# An antibody Fv against a Halobacteriales polyketide cyclase/dehydrase

The target was a polyketide cyclase/dehydrase from Halobacteriales, possibly a single domain of it. The site spanned a helical patch, neighbouring strands and a loop rich in charged residues.

Target sequence: MTLNPSETRIGELSFERTPDGPRLVVSREVDAAPAVVWNLLTDTHCWPEWGPSIVGVACEERFVRAGTRGHVRTVGGLELPFHVTECTDRRWTWRVAGVPATGHRVEPLREGCRVAFEVPPLAAAYTLVCWRALATIDQLARNA

Starting Fv: VH: DVQLQESGPSLVKPSQTLSLTCSVTGDSISNKYWSWIRKFPGNRLEYMGYVLSSFSKYYNPSLKSRISITRDTSKNQYYLDLNSVTTEDTATYYCANDYYQYWGQGTLVTVSA VL: DIVLTQSPATLSVTPGNSVSLSCRASQSVEDYLHWYQQKSHESPRLLIKYASTRESGIPSRFRGRGRGTRFRLSINSVETEDFGMYFCQQQFRNPETFGGGTKLEIK

Predicted starting complex, target first:
């Protein structure tokens, strides 16, 4: 398995207090404008492209906002309801099947941005999925 | 490079089903949304709908369940079926990716007895 | 459905002059408003996405602005290849809708 430089990409794992409580935060620097990455995170049509656990979305609103509701179809075939709980400039959060799920944010840098997923501590294993998602987001954003 | 190409009949009789194919090269259609748009005489554009899967699709209500958009990932193609056509469905039909960066060349379909 | 009204319907201009095209939405579409050019016998070409962001490869003479219900596309120093139809489109709410277009023609 031969991998390109993106696999040696510097990533970070930290523990942070967020508005939703303490979270494991998985992040990556991306050489793209913050707005480009934000569009990838908020456009439900992009979720199957970068979200390894999501194969489809059924939602009347294409771009998420606070209060957006819909369903996601997972790789295992489950169709789960979701509810976007917050969507402010550069950060959004949701509940999936009634349970607090990931947070998503973009932090501007001098050049590019830092993209982060906020993972509830009880779902720590999901950080592996988030790491893969970040690598894909990096690739998509640079090619946009 | 991503390329899209519409194909299908250019003449369809009223009450029949208009069936078109969009062939996509240079990218996989899997895990992405793909759209159909049509342009009527007089330069009016109408969004028809999109497809990712049977779970994740959207049809313009103006087409009143006459429309079906499906796909075949093994052929890297997606399809438009429009039932019970009338002369008012005469238009140039385009396939496009969901970000509208790539469009097919368009195919004129005339509905006439 | 969200109605997009474009004005003027036809705009005649001498190459080298600048023009501005209007798109008005019947309700707020925030910045989910895109602009397309379509020349005769060609497919639409994306110019501006999200009200103000130029698509890759689009000349800087094309500029978009607006938010909410009022949007404009400006073309500085129109060139001969710029003549054709211009459409706005919203993706804020399904179904997506297009404006009726503005024809840019040589004076």
């Amino acid at each position: 398995m031969t991998l390109n430089p993106s696999e040696t990409r510097i990533g970070e794992l930290s523990f942070e207090r967020t508005p939703d409580g303490p979270r494991l935060v998985v992040s990556r620097e991306v050489d793209a404008a913050p707005a480009v990455v934000w569009n990838l995170l908020t456009d439900t049509h992009c979720w199957p492209e970068w979200g390894p656990s999501i194969v489809g979305v059924a939602c009347e609103e294409r771009f998420v906002r606070a209060g957006t509701r819909g369903h996601v179809r997972t790789v295992g075939g489950l169709e789960l309801p979701f509810h976007v709980t917050e969507c402010t400039d550069r950060r959004w959060t949701w509940r999936v099947a009634g349970v607090p799920a990931t947070g998503h944010r973009v932090e501007p840098l001098r050049e590019g941005c830092r993209v982060a997923f906020e993972v509830p501590p009880l779902a720590a294993a999901y950080t592996l999925v988030c790491w893969r998602a970040l690598a894909t987001i990096d690739q998509l954003a640079r090619n946009a | 490079d991503v390329q899209l190409q519409e194909s299908g009949p250019s003449l369809v009789k009223p009450s029949q089903t208009l069936s078109l194919t969009c062939s996509v090269t240079g990218d996989s259609i899997s895990n992405k949304y793909w759209s159909w748009i049509r342009k009527f005489p007089g330069n009016r554009l109408e969004y028809m709908g999109y497809v990712l899967s049977s779970f994740s699709k959207y049809y313009n209500p103006s087409l009143k369940s006459r429309i079906s958009i499906t796909r075949d990932t093994s052929k890297n193609q997606y399809y438009l079926d429009l039932n019970s056509v009338t002369t008012e469905d005469t238009a140039t039909y385009y396939c496009a990716n969901d970000y509208y960066q790539y469009w097919g060349q368009g195919t004129l379909v005339t509905v006439s007895a | 459905d969200i109605v997009l009204t474009q004005s003027p319907a036809t705009l005649s201009v001498t190459p080298g002059n600048s023009v501005s095209l209007s798109c008005r939405a019947s309700q707020s579409v925030e910045d989910y408003l895109h602009w397309y050019q379509q020349k005769s016998h060609e497919s639409p070409r994306l110019l501006i996405k999200y009200a103000s962001t130029r698509e890759s490869g689009i000349p800087s003479r094309f500029r978009g602005r607006g938010r909410g219900t009022r949007f404009r596309l400006s073309i500085n120093s129109v060139e001969t290849e710029d003549f054709g139809m211009y459409f706005c489109q919203q993706q804020f709410r399904n179904p997506e809708t297009f404006g009726g277009g503005t024809k840019l023609e040589i004076k």

All structures and binding outcomes here were computer predictions, and none was measured. Binder residues are labelled HC (heavy chain) or LC (light chain) and numbered sequentially along each chain; unlabelled residues belong to the target. Each step mutated the template, meaning the best design so far.

## Around the His45 helix

Step 1 changed HC Lys32 to Thr and HC Tyr33 to Trp. The lysine had rested against Glu49, while the tyrosine contacted His45 and Pro48 and hydrogen-bonded to the Val57 backbone. The modelled interface deteriorated sharply, and the variant could not be placed reliably. Added bulk or the loss of a positive charge near Glu49 may have been responsible.

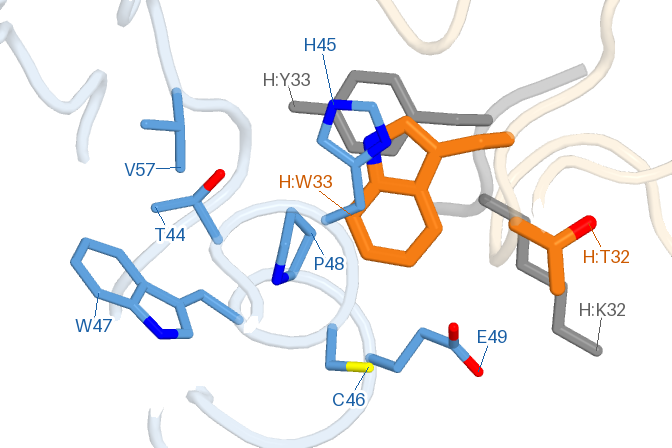
HC Tyr33 to Trp and HC Lys32 to Thr are overlaid on the earlier pose near His45, Pro48 and Glu49, with old side chains gray, new ones orange and target residues blue. Dashes in these pictures mark polar contacts in a single prediction; the text follows the consensus of the predictions, so the two can differ.

Step 2 paired HC Asp98 to Tyr with LC Tyr50 to Arg. The aspartate had hydrogen-bonded to His45 and held Arg62 through a salt bridge and a backbone hydrogen bond; the tyrosine lay against Phe63. This was a far poorer predicted binder, with no dependable pose. Removing an acid and adding a base plausibly suited the Arg62 region badly.

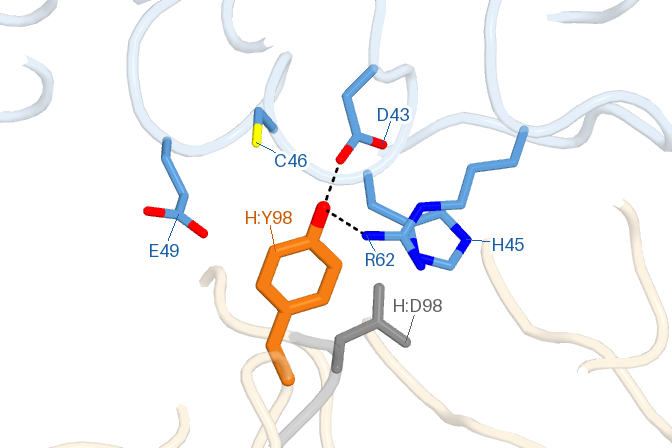
HC Asp98 to Tyr is shown near His45 and Arg62.

In step 3, HC Tyr50 to Trp replaced a ring that touched and hydrogen-bonded to His45, and HC Tyr99 to Glu replaced one that grazed Asp43, Cys46, Glu49 and Arg62. Predicted binding fell steeply, leaving the pose uncertain. Tryptophan may have crowded His45, or glutamate may have been repelled by the nearby acids.

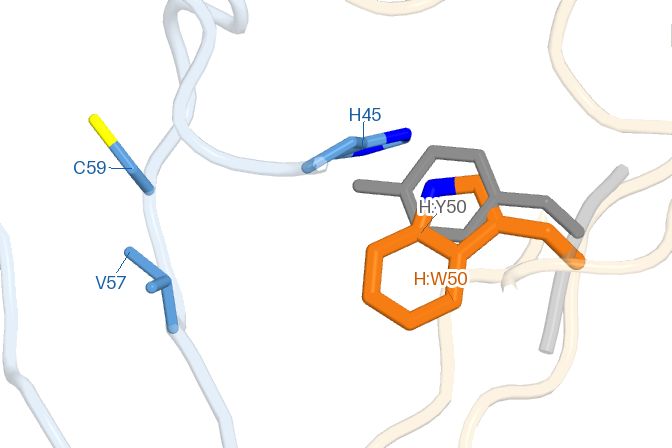
HC Tyr50 to Trp is shown with His45, Val57 and Cys59.

Step 4 combined HC Asp98 to Glu, lengthening the partner of His45 and Arg62, with LC Arg93 to Asp, reversing a positive charge close to Arg65. The modelled interface deteriorated greatly and no clear pose emerged. The acid's reach may have mattered as well as its charge, although the LC mutation could also explain the loss.

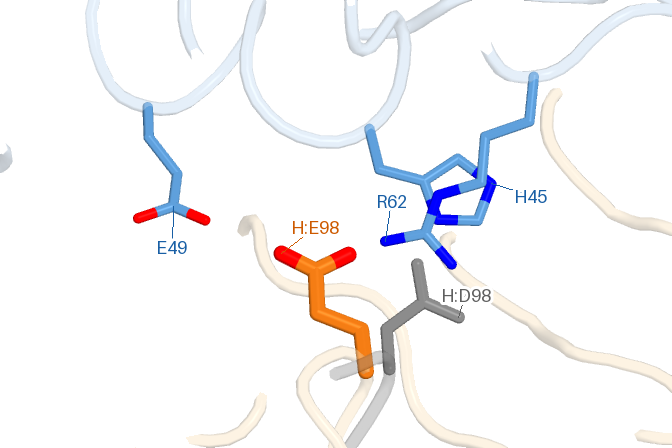
HC Asp98 to Glu is shown with His45, Glu49 and Arg62.

Step 5 made HC Tyr33 to Phe, removing the hydroxyl from the ring by His45 and Val57, and LC Tyr32 to Leu, replacing a ring against Phe63. The result was a much poorer predicted binder that lacked a trustworthy pose. Losing polarity at the first position or aromatic packing at the second could account for it.

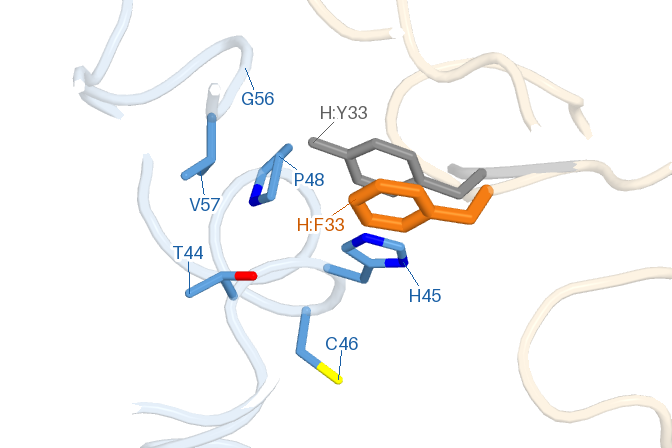
HC Tyr33 to Phe is overlaid on the earlier pose near His45, Pro48 and Val57.

## The strand surface and its neighbours

Step 6 changed HC Phe55 to Val and HC Asp98 to Leu. The phenylalanine had covered Gly56, Val57, Ala58, His71, Val72, Arg73 and Glu79, and the aspartate had engaged His45 and Arg62. The prediction worsened drastically, with no reliable placement. Valine probably covered too little surface, and leucine could not form a salt bridge.

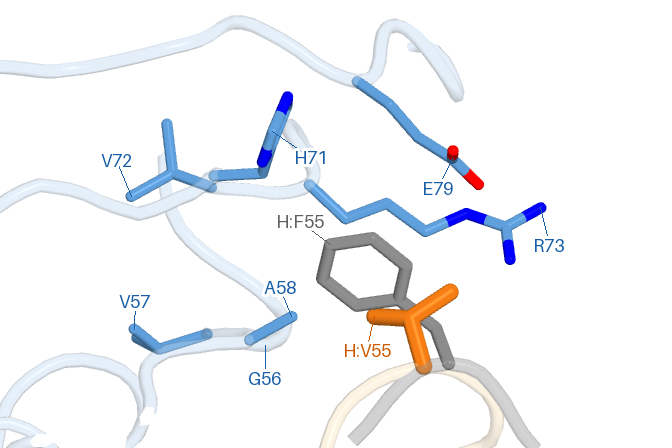
HC Phe55 to Val is overlaid on the earlier pose near Gly56, Ala58, His71 and Arg73.

Step 7 tested HC Phe55 to Glu alone, on that same strand surface. The modelled interface deteriorated. Glutamate formed a salt bridge with Arg73 but left the rest of the patch uncovered. HC Leu52 gained contact with Pro48, while binder hydrogen bonds to His45 and Val57 disappeared. An exposed ion pair apparently could not replace broad ring packing.

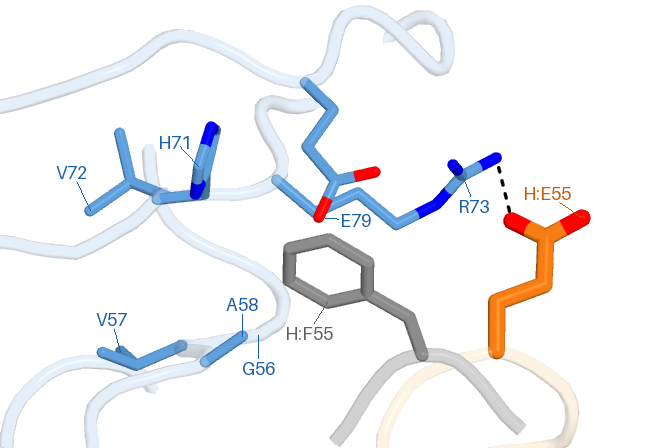
HC Phe55 to Glu is shown with Gly56, Ala58, His71 and Arg73.

## The Arg62 loop and the HC rim

Step 8 introduced LC Asp31 to Glu, at a position without steady target contact, and LC Phe92 to Gln, where the ring leaned on Arg65. The pair gave a better predicted binder and became the template. LC Glu31 still made no lasting contact, but LC Gln92 hydrogen-bonded to the Phe63 backbone and paired its own backbone with that of Arg62. LC Asn94 also bonded to the Cys59 backbone, and HC Leu52 met Pro48. The loop's exposed backbone likely suited a polar partner, though neither mutation was tested alone.

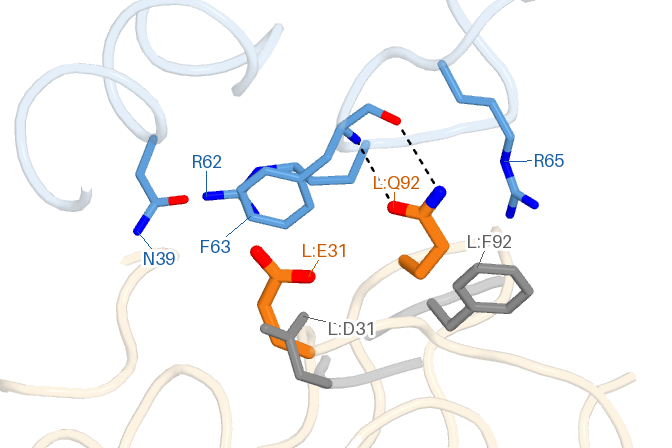
LC Phe92 to Gln and LC Asp31 to Glu are shown with Asn39, Arg62, Phe63 and Arg65.

Step 9 made HC Phe55 to Arg on the strand surface and LC Tyr50 to Phe, where the tyrosine now touched Asn39 and Phe63. Predicted binding weakened. The arginine only brushed Arg73, and LC Phe50 kept Phe63 but lost Asn39. Hydrogen bonds from HC Ser56 to Val57 and HC Asp98 to Arg62 also went. Lost strand coverage was again a likely cause.

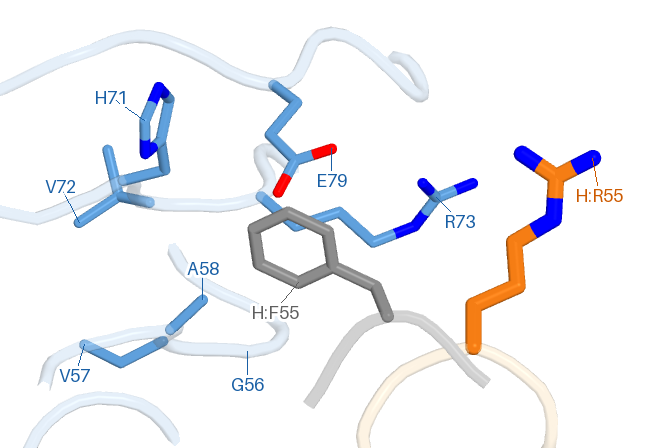
HC Phe55 to Arg is shown with Gly56, His71, Arg73 and Glu79.

Step 10 changed only HC Asn31 to Lys, at a position skimming Pro48 and Glu49. The modelled interface improved, and the mutation entered the template. Lysine touched the same residues just as lightly, so the contacts did not explain the gain. Longer-range attraction to Glu49 was one possibility.

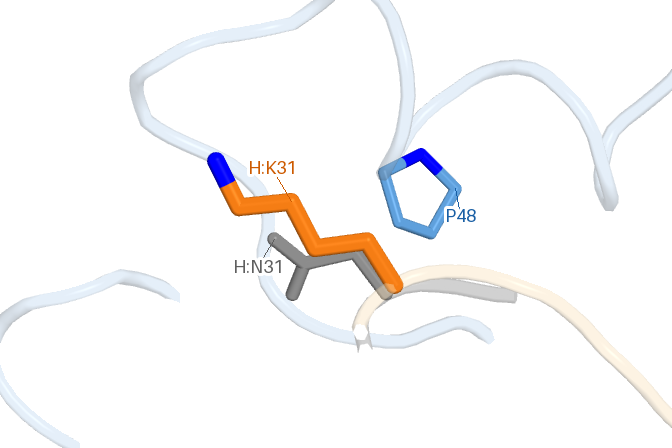
HC Asn31 to Lys is shown beside Pro48.

Step 11 combined HC Ser56 to Pro with LC Glu30 to Gln. The serine had touched Gly56 and hydrogen-bonded to the Val57 backbone, and the glutamate had formed a salt bridge with Arg65. This variant was a poorer predicted binder. Proline lost steady contact, and glutamine merely rested on Arg65. The LC gained some packing, but HC Lys32 and HC Tyr33 lost contacts. Either missing polar interaction could have contributed.

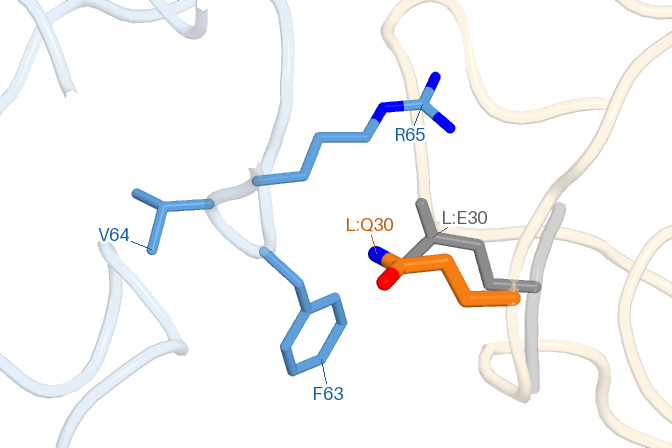
LC Glu30 to Gln is shown with Phe63, Val64 and Arg65.

## Phe63, His45 and the flanking loops

In step 12, HC Tyr50 to Asn shortened a hydrogen-bonding partner of His45, and LC Tyr32 to Phe removed the hydroxyl from a ring against Phe63. The modelled interface held about level, so the template stayed. Asparagine scarcely reached His45, LC Phe32 stayed on Phe63, and HC Tyr33 and HC Phe55 lost some packing. Neither hydroxyl appeared essential.

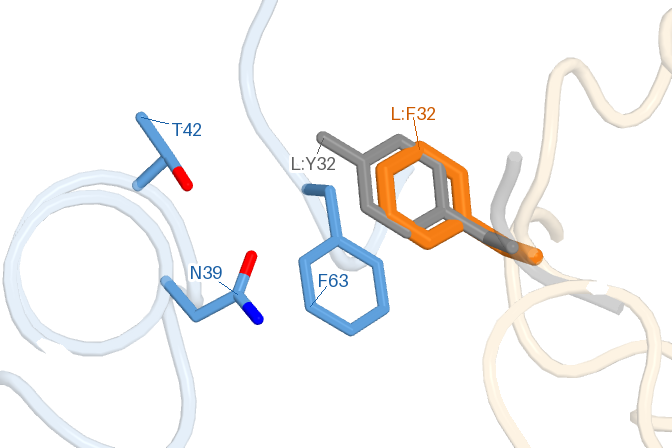
LC Tyr32 to Phe is shown with Asn39, Thr42 and Phe63.

Step 13 made HC Ser53 to Asn, where there had been no steady contact, and LC Gln91 to Ile, where glutamine grazed Arg62 and Phe63. The modelled interface improved, and both mutations were carried forward. HC Asn53 hydrogen-bonded to the Val55 backbone, while LC Ile91 and LC Gln92 packed against Phe63. These gains seemingly outweighed the loss of HC Tyr33's contacts with Pro48 and Val57 and HC Tyr99's with Cys46. The two mutations' shares could not be separated.

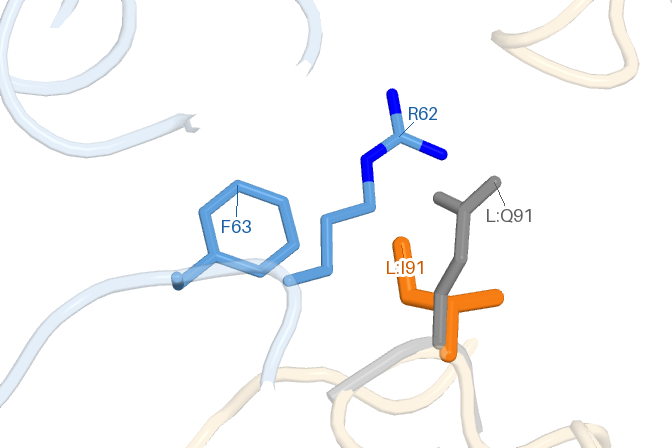
LC Gln91 to Ile is shown with Arg62 and Phe63.

Step 14 changed HC Tyr33 to His and LC Tyr32 to Leu, whose rings lay against His45 and Phe63 respectively. A poorer predicted binder resulted. Both replacements kept those contacts, and LC Glu96 gained a salt bridge with Arg62. However, LC Gln92 lost its hydrogen bond to Phe63, and HC contacts with Glu49 and Gly56 lapsed. Leucine may have supported the Phe63 region less well than a ring, as was also possible in step 5.

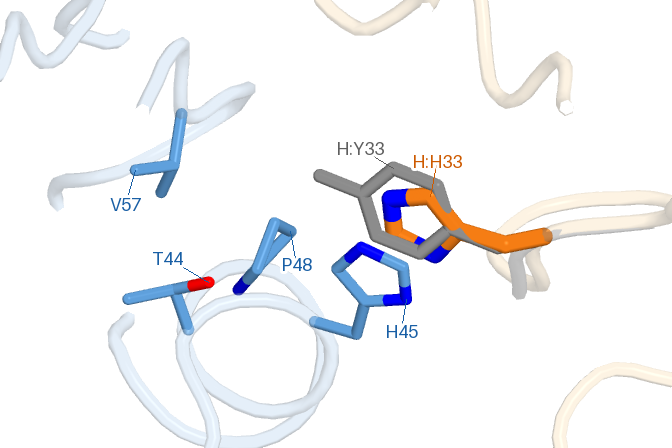
HC Tyr33 to His is shown with Thr44, His45, Pro48 and Val57.

Step 15 paired HC Gln101 to Asp, at a position without steady contact, with LC Glu30 to Asp, shortening the acid bridged to Arg65. Predicted binding was essentially unchanged, and the template was retained. HC Asp101 made no lasting contact, while LC Asp30 kept the salt bridge. LC Ser28 and LC Gln92 also reached Arg65, and HC Ser56 lost its packing on Gly56. Either acid length seemed acceptable for Arg65.

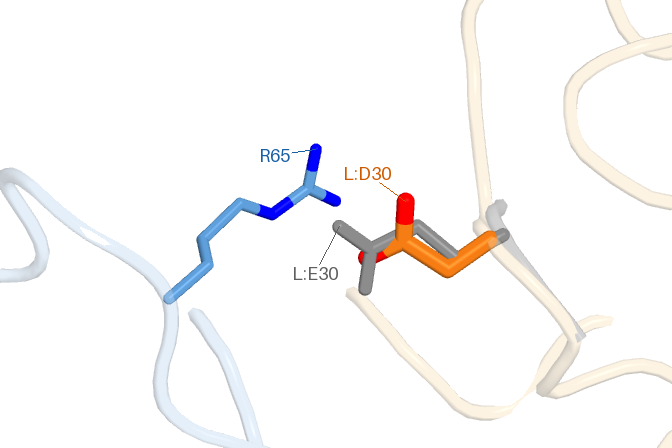
LC Glu30 to Asp is shown beside Arg65.

Step 16 tested LC Gln92 to Asn alone, shortening the residue that packed against Phe63 and bonded to the Arg62 and Phe63 backbone. The modelled interface deteriorated. Asparagine gave up those contacts and hydrogen-bonded to Arg65 instead. Glutamine's extra methylene probably provided the reach to engage the loop backbone.

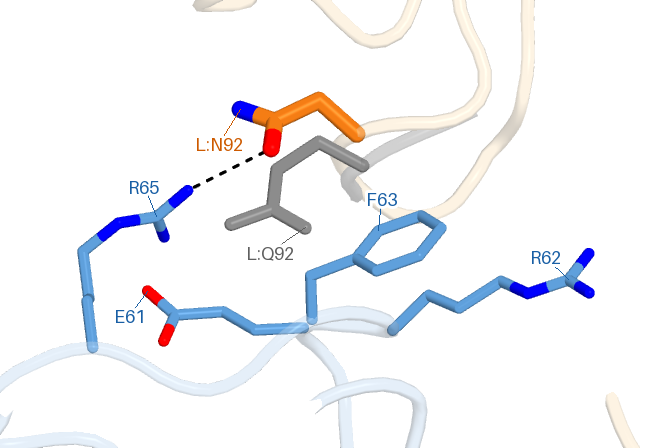
LC Gln92 to Asn is shown with Glu61, Arg62, Phe63 and Arg65.

Step 17 made HC Tyr33 to Asn, against His45, and LC Tyr50 to Met, against Phe63. The variant was a comparable predicted binder and did not replace the template. Both contacts survived, and asparagine added a hydrogen bond to the His45 backbone. LC Gln92 gained a bond to the Arg62 backbone, while HC Phe55 lost Ala58 and His71. Neither position appeared to demand a ring in this combination.

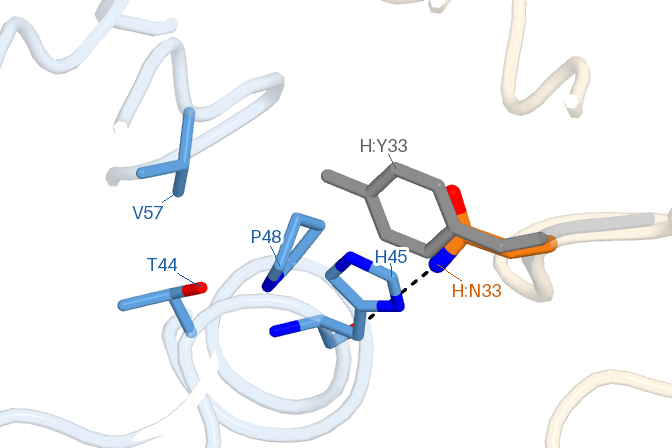
HC Tyr33 to Asn is shown with Thr44, His45, Pro48 and Val57.

## The whole interface

The best design came from step 13. It carried HC Asn31 to Lys, HC Ser53 to Asn, LC Asp31 to Glu, LC Gln91 to Ile and LC Phe92 to Gln. It was a far better predicted binder than the starting Fv, with a confidently modelled interface.

Final Fv: VH: DVQLQESGPSLVKPSQTLSLTCSVTGDSISKKYWSWIRKFPGNRLEYMGYVLNSFSKYYNPSLKSRISITRDTSKNQYYLDLNSVTTEDTATYYCANDYYQYWGQGTLVTVSA VL: DIVLTQSPATLSVTPGNSVSLSCRASQSVEEYLHWYQQKSHESPRLLIKYASTRESGIPSRFRGRGRGTRFRLSINSVETEDFGMYFCQQIQRNPETFGGGTKLEIK

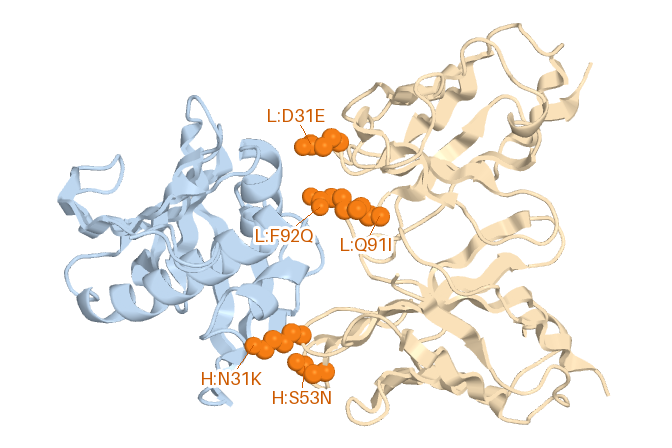
The final complex is shown with the target pale blue, the binder pale orange and side chains that differ from the start as orange spheres.

On the HC, the predictions favored Phe55 spread across the target's strands and the short acid Asp98 between His45 and Arg62, although the latter was only ever mutated alongside another residue. Small polar side chains, HC Asn53 and HC Ser56, suited the strand backbone, and HC Lys31 was favored near the acidic helix.

On the LC, they favored Gln92 reaching the loop backbone and an acid at LC position 30 for Arg65. The target's Phe63 was best served by an aromatic ring at LC position 32 and hydrophobic packing from LC Ile91 and LC Tyr50, with methionine tolerated in place of the latter.

The predictions argued against a charge at HC position 55 and a shorter amide at LC position 92. Less certainly, because the evidence came from paired mutations, they disfavored replacing HC Asp98, tryptophan at HC positions 33 or 50, proline at HC position 56 and leucine at LC position 32.